Designing a minibinder against the anti-sigma F factor antagonist

The target, the anti-sigma F factor antagonist from Bacillota, has this sequence: MDWETRTVDGVLVVRLNGEIDLNTCDVLRSELDRLLKLYNSPHLVLNLGDVTFVDSSGLGVILGRYRQLTEENRRLAIVGLQPQVKRAFELSGLLRVIRVYASEDEAIAGVSKEVTA

The starting design, a minibinder of 64 residues, is: MTFEEAIKEAYELFEKYPKVAEETILGTMSIKNKILFAIKNGDRDLFDGTAFLFRRAIKEAEAQ

Predicted complex (target, then binder):
Amino acid sequence: MDWETRTVDGVLVVRLNGEIDLNTCDVLRSELDRLLKLYNSPHLVLNLGDVTFVDSSGLGVILGRYRQLTEENRRLAIVGLQPQVKRAFELSGLLRVIRVYASEDEAIAGVSKEVTA
Amino acid sequence: MTFEEAIKEAYELFEKYPKVAEETILGTMSIKNKILFAIKNGDRDLFDGTAFLFRRAIKEAEAQ
């Protein structure tokens, strides 16, 4: 599992690939926590377009970051869900709390405008 | 707050808000069962996130 990062107008964009599961979720958690602390960017966009699998442990990591950011008035959005990953998000209920966008540009705009909530 | 303290708080909320605890958040498990699953597996992220949603659901129910 690899990731790429960039910042745009107060938004940290993290692109992930591979599988997010019990074997990888601890590293992902630690790295997201490090990046969120390192960059003074209030909002997070996770691009999961190249992520092929997510299990309950991976969903927990994402939900945990959602909680943390929400408590700080910071936003989390997701870009791209492959069909099998989207199914996992639907079954877990995360799609009703985390907004999914088709592109990074749309997600960056979405979290920056504080639209809703 | 330690994990043990957070767990005790969750159990107190289950007793105080049993109808909310039995709601599904949009998945196949109730809030209560998802928290119990997180405790069983030691999944602090899943626990904290689900407990956060539980407290939000409690606030929404009280606002009616």

The site on the target is mostly helical. It takes in Arg29, a stretch from Ser56 to Glu71, and another from Glu90 to Val97 that includes the loop residue Gly93. All structures and changes in binding described here come from computation, not experiment. Each step mutates the current lead, the best design so far, and is compared with it.

1. What happens when the starting design takes the mutation Phe52Arg? Computed binding goes down. Phe52, in the binder's fourth helix, rests against the target's Arg67, Thr70 and Glu71, whereas the variant cannot be placed reliably. An arginine could in principle pair with Glu71, but it probably loses the flat packing surface of the ring and brings positive charge close to Arg67.

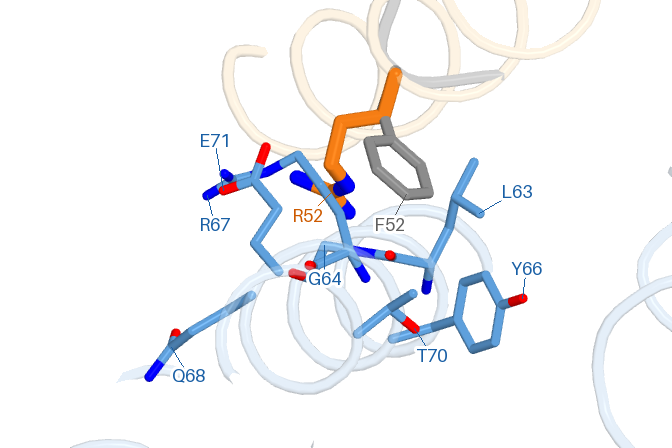
Phe52Arg is overlaid on the earlier pose near Arg67, Thr70 and Glu71, with the old side chain gray, the new one orange and target residues blue. These views use one predicted model apiece and draw its polar contacts as dashes; the text counts only contacts that most of the models share.

2. How does Leu26Glu fare in the binder's loop? It gives a poorer predicted binder. Leu26 lies against the target's Gly93 and Arg96, so a salt bridge to the arginine looks possible, yet no dependable complex emerges with glutamate. A nonpolar side chain may be better suited to covering the glycine and the aliphatic part of Arg96.

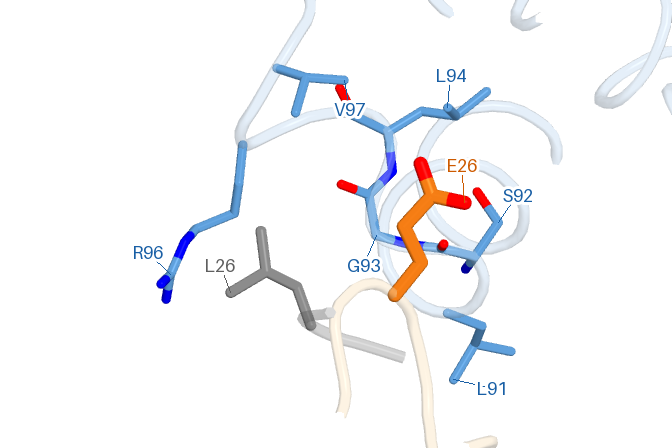
Leu26Glu is superimposed on the earlier pose beside the target's Gly93 and Arg96.

3. What does a negative charge do at binder position 52, in Phe52Glu? Computed binding falls, and the docking becomes uncertain. Glutamate could complement the target's Arg67, but Glu71 is also nearby. Since both charges fare worse than phenylalanine, the lost ring is a simpler explanation than repulsion alone.

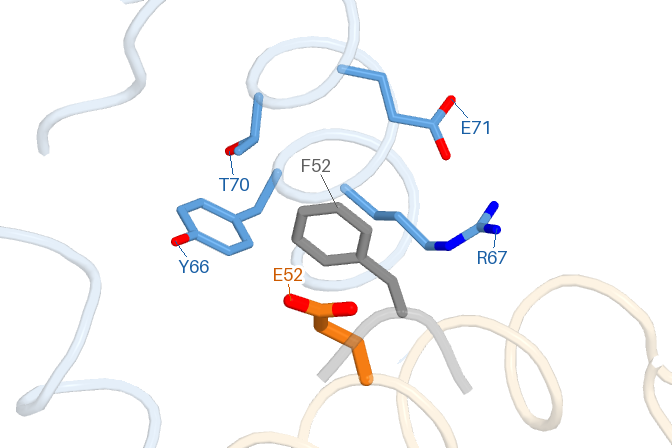
Phe52Glu is shown with the target's Tyr66, Arg67, Thr70 and Glu71.

4. What if that side chain is removed altogether, by Phe52Gly? The result is a poorer predicted binder with no well-defined placement. Glycine has nothing to lay against the target's Arg67, Thr70 and Glu71, and it tends to destabilize helices. All three replacements are consistent with the ring supplying useful packing, so Phe52 stays.

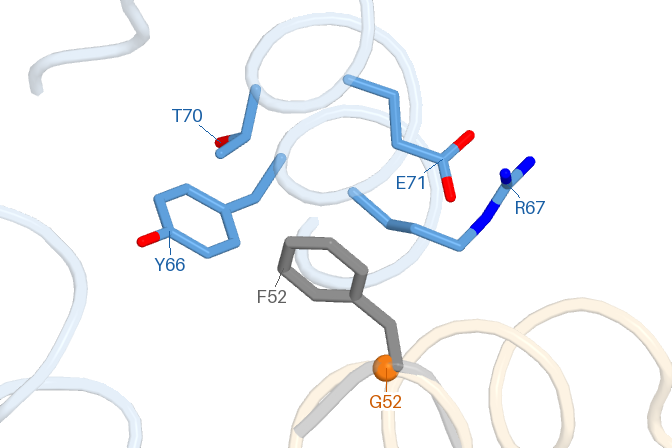
Phe52Gly is laid onto the earlier pose next to the target's Arg67, Thr70 and Glu71.

5. One turn along the same binder helix, what is the effect of Arg56Tyr? Computed binding goes down. Arg56 forms a hydrogen bond with the target's Tyr66, while the variant's contacts cannot be trusted. Tyrosine can form hydrogen bonds too, but its rigid ring may not put the hydroxyl where the flexible arginine reaches.

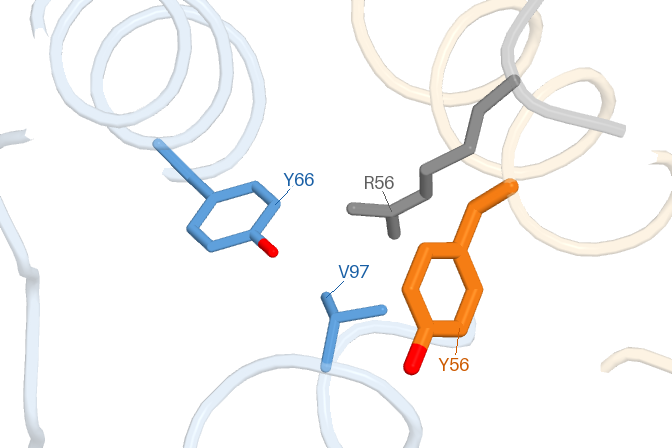
Arg56Tyr appears with the target's Tyr66 and Val97.

6. How does Arg56Phe compare with the current lead? It too is a poorer predicted binder, and its position on the target is unresolved. A phenylalanine side chain cannot reproduce the hydrogen bond to the target's Tyr66. The two aromatic variants suggest that any ring packing on offer does not make up for the long, charged donor.

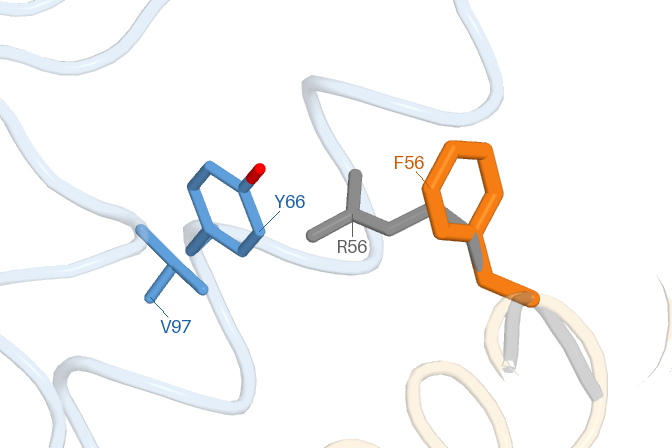
Arg56Phe is overlaid on the earlier pose near the target's Tyr66 and Val97.

7. What follows from adding a side chain with Gly49Met? Computed binding drops. Gly49, in the binder's fourth helix, only grazes the target's Leu63 and Arg67, and methionine yields no reliable arrangement. Such light contact can look like a gap to fill, but the helices may sit too close here to admit a long side chain.

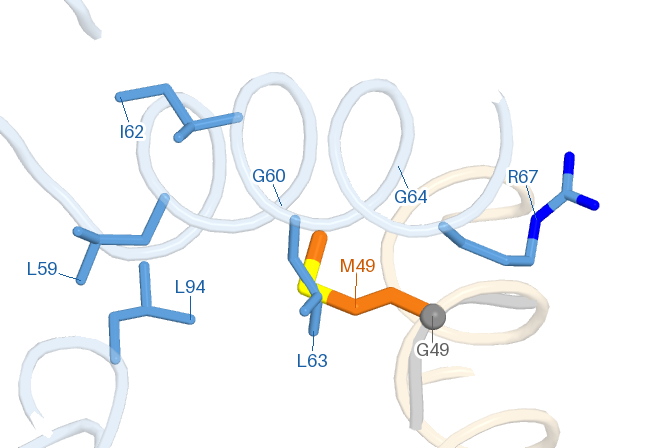
Gly49Met is superimposed on the earlier pose among the target's Gly60, Leu63, Gly64 and Arg67.

8. What does shortening a side chain do in Leu53Ala? It makes a poorer predicted binder, whose binding mode is unclear. Leu53, also in the fourth helix, makes a hydrophobic contact with the target's Val97. Alanine suits a helix well, but its methyl group is probably too short to maintain that contact.

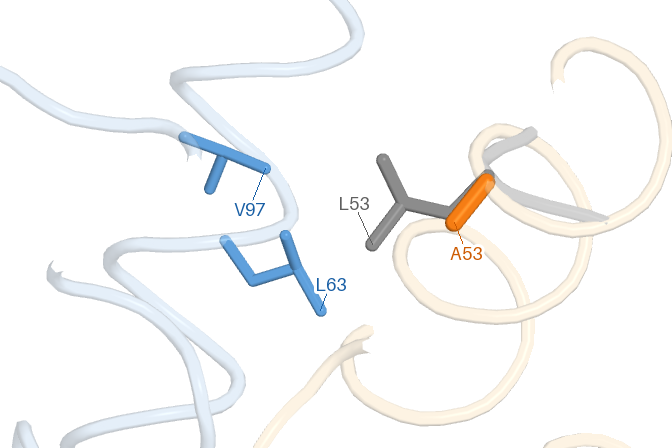
Leu53Ala is laid onto the earlier pose beside the target's Leu63 and Val97.

9. And what of a longer side chain there, in Leu53Arg? Computed binding goes down, again without a trustworthy complex. Arginine has ample reach, but it brings a charge toward the target's nonpolar Val97. Together with the alanine result, this suggests that the position needs both size and hydrophobic character.

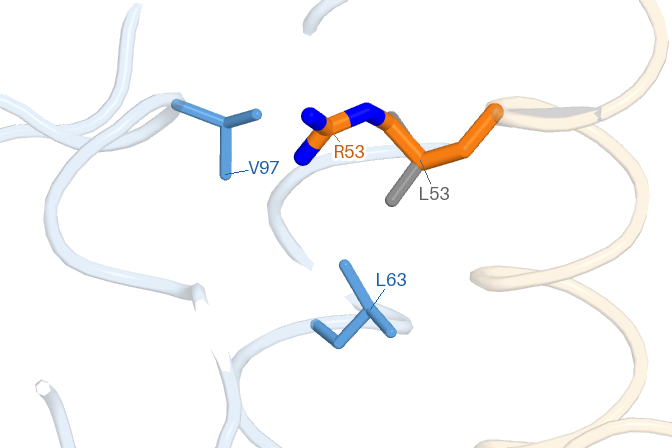
Leu53Arg is overlaid on the earlier pose with the target's Leu63 and Val97.

10. What does Lys34Gln do in the binder's third helix? Computed binding goes up, and this variant becomes the current lead. Lys34 donates a hydrogen bond to the backbone of the target's Ser92, whereas Gln34 only brushes Ser92 and Leu63. The contacts do not explain the gain. One possibility is that a neutral amide is easier to accommodate than a charge beside the leucine.

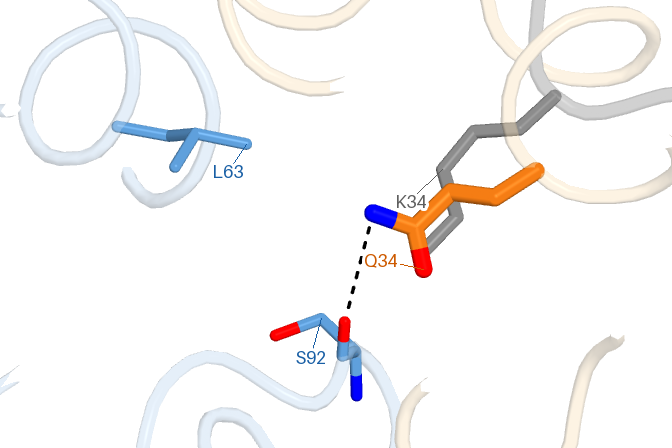
Lys34Gln is shown with the target's Leu63 and Ser92.

11. With Gln34 in place, what is the result of Asp45Ala? The variant is a much poorer predicted binder and cannot be docked with confidence. Asp45, in the binder's fourth helix, forms salt bridges with the target's Arg29 and Arg65 and lies against Gly60, Val61 and Gly64. Alanine removes the carboxylate that pairs with both arginines, which likely accounts for the large loss.

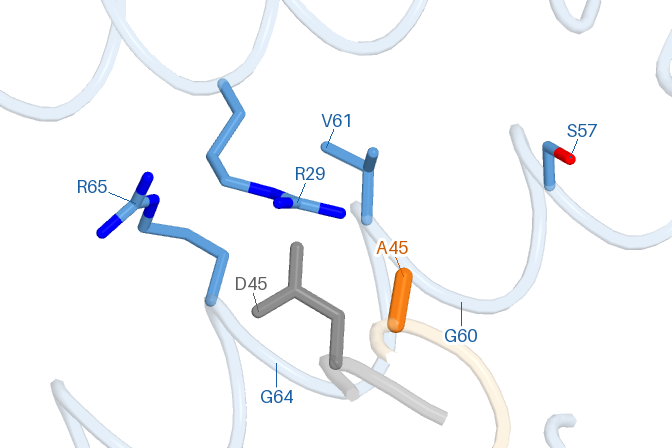
Asp45Ala is shown among the target's Arg29, Gly60, Val61, Gly64 and Arg65.

12. How does the binder's loop respond to Thr28Pro? Computed binding declines. Thr28 packs against the target's Leu91, and the two residues share a hydrogen bond between their backbones. Pro28 retains the packing but loses that bond. Proline has no backbone NH and restricts the shape of a loop, either of which could be responsible.

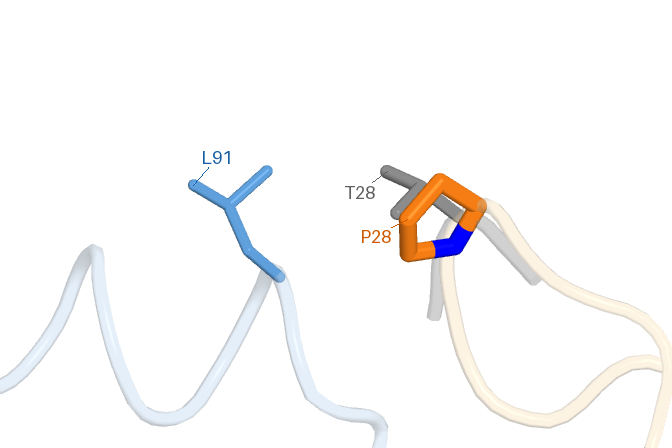
Thr28Pro is drawn beside the target's Leu91.

13. What comes of Leu46Asp, next to the binder's Asp45? Computed binding goes down sharply, and no credible placement is found. Leu46 covers the target's Gly60, where the lack of a side chain exposes the helix surface. Aspartate would probably bury a charge there with no close partner, while giving up the leucine's nonpolar packing.

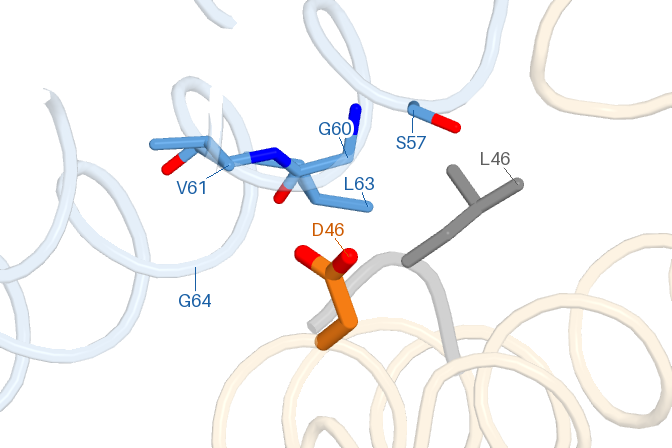
Leu46Asp appears with the target's Ser57, Gly60, Val61 and Leu63.

14. Back in the binder's loop, how does Thr28Ile perform? It is a better predicted binder and joins Gln34 in the current lead. Like threonine, Ile28 packs against the target's Leu91 and keeps the backbone hydrogen bond that proline loses. The contacts are of the same kinds, so the gain plausibly comes from a more hydrophobic side chain, still branched at the beta carbon, meeting the leucine.

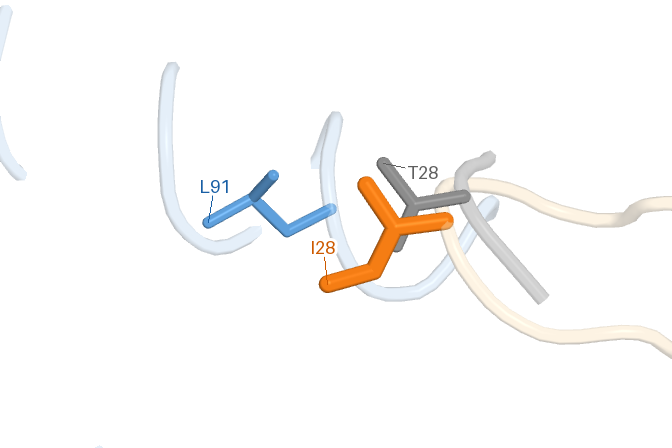
Thr28Ile is drawn against the target's Leu91.

15. What does a neutral polar residue do two positions earlier, in Leu26Gln? Computed binding falls steeply, leaving the complex poorly defined. In the current lead, Leu26 makes only glancing contact with the target's Glu90, Ser92, Gly93 and Arg96, which hardly explains so large a loss. Since glutamate and glutamine both fare worse, the leucine's nonpolar character may matter, perhaps in holding the loop in shape.

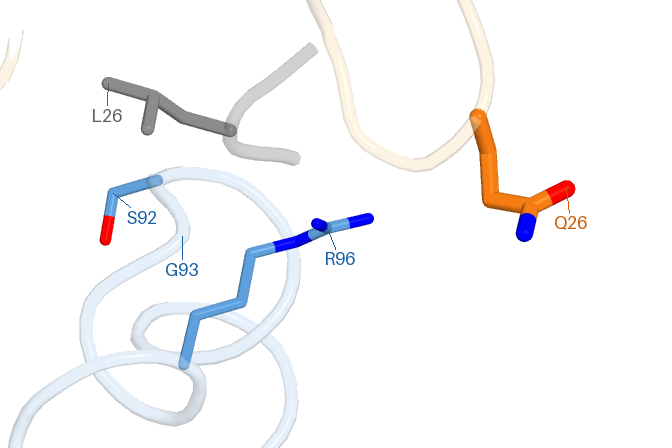
Leu26Gln is superimposed on the earlier pose near the target's Ser92, Gly93 and Arg96.

16. What is the effect of Thr50Tyr in the binder's fourth helix? It gives a far better predicted binder, which becomes the current lead. Thr50 scarcely reaches the target's Leu63, but Tyr50 packs against it and forms a hydrogen bond to the backbone of Ser92. The ring and hydroxyl seem well matched to a nonpolar patch with a polar backbone group beyond it, linking the two stretches of the site. Elsewhere, the binder's Leu26 now rests on the target's Gly93, while Asp45 loses its packing against Val61.

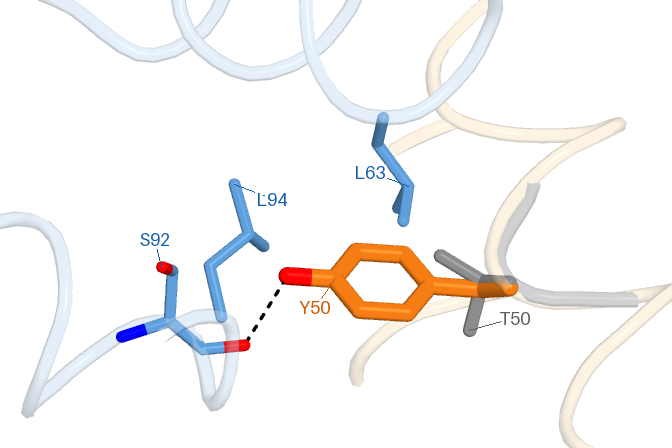
Thr50Tyr is shown with the target's Leu63, Ser92 and Leu94.

The best design overall carries Thr28Ile/Lys34Gln/Thr50Tyr. It is a far better predicted binder than the starting design, and its interface is modelled with confidence. In this complex, Gln34 also forms a hydrogen bond to the backbone of the target's Ser92, and the binder's Phe37, which no step mutates, packs against Ser56.

Its sequence is: MTFEEAIKEAYELFEKYPKVAEETILGIMSIKNQILFAIKNGDRDLFDGYAFLFRRAIKEAEAQ

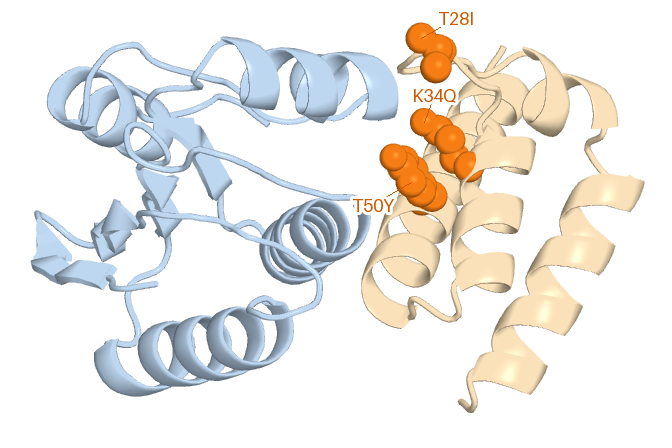
The whole final complex has the target in pale blue, the binder in pale orange and the side chains of Ile28, Gln34 and Tyr50 as orange spheres.

On this target, the predictions favor a largely nonpolar interface with a few well-placed polar groups. The binder's fourth helix carries most of it: an acidic Asp45 for the target's Arg29 and Arg65, a hydrophobic Leu46 over Gly60, and Tyr50 reaching both Leu63 and the Ser92 backbone. Further along, they favor the ring of Phe52 against Arg67, Thr70 and Glu71, the nonpolar bulk of Leu53 against Val97, and Arg56 as a hydrogen-bond partner for Tyr66. Outside that helix, they prefer glutamine to lysine at binder position 34, leucine at 26 over Gly93, and isoleucine at 28, with its backbone free to bond to Leu91.

The predictions argue against charged or polar replacements at binder positions 26, 46, 52 and 53, even where an opposite charge lies nearby. They also disfavor trimming the side chains at 45, 52 or 53, placing a long side chain at 49, and using proline at 28 or an aromatic ring at 56.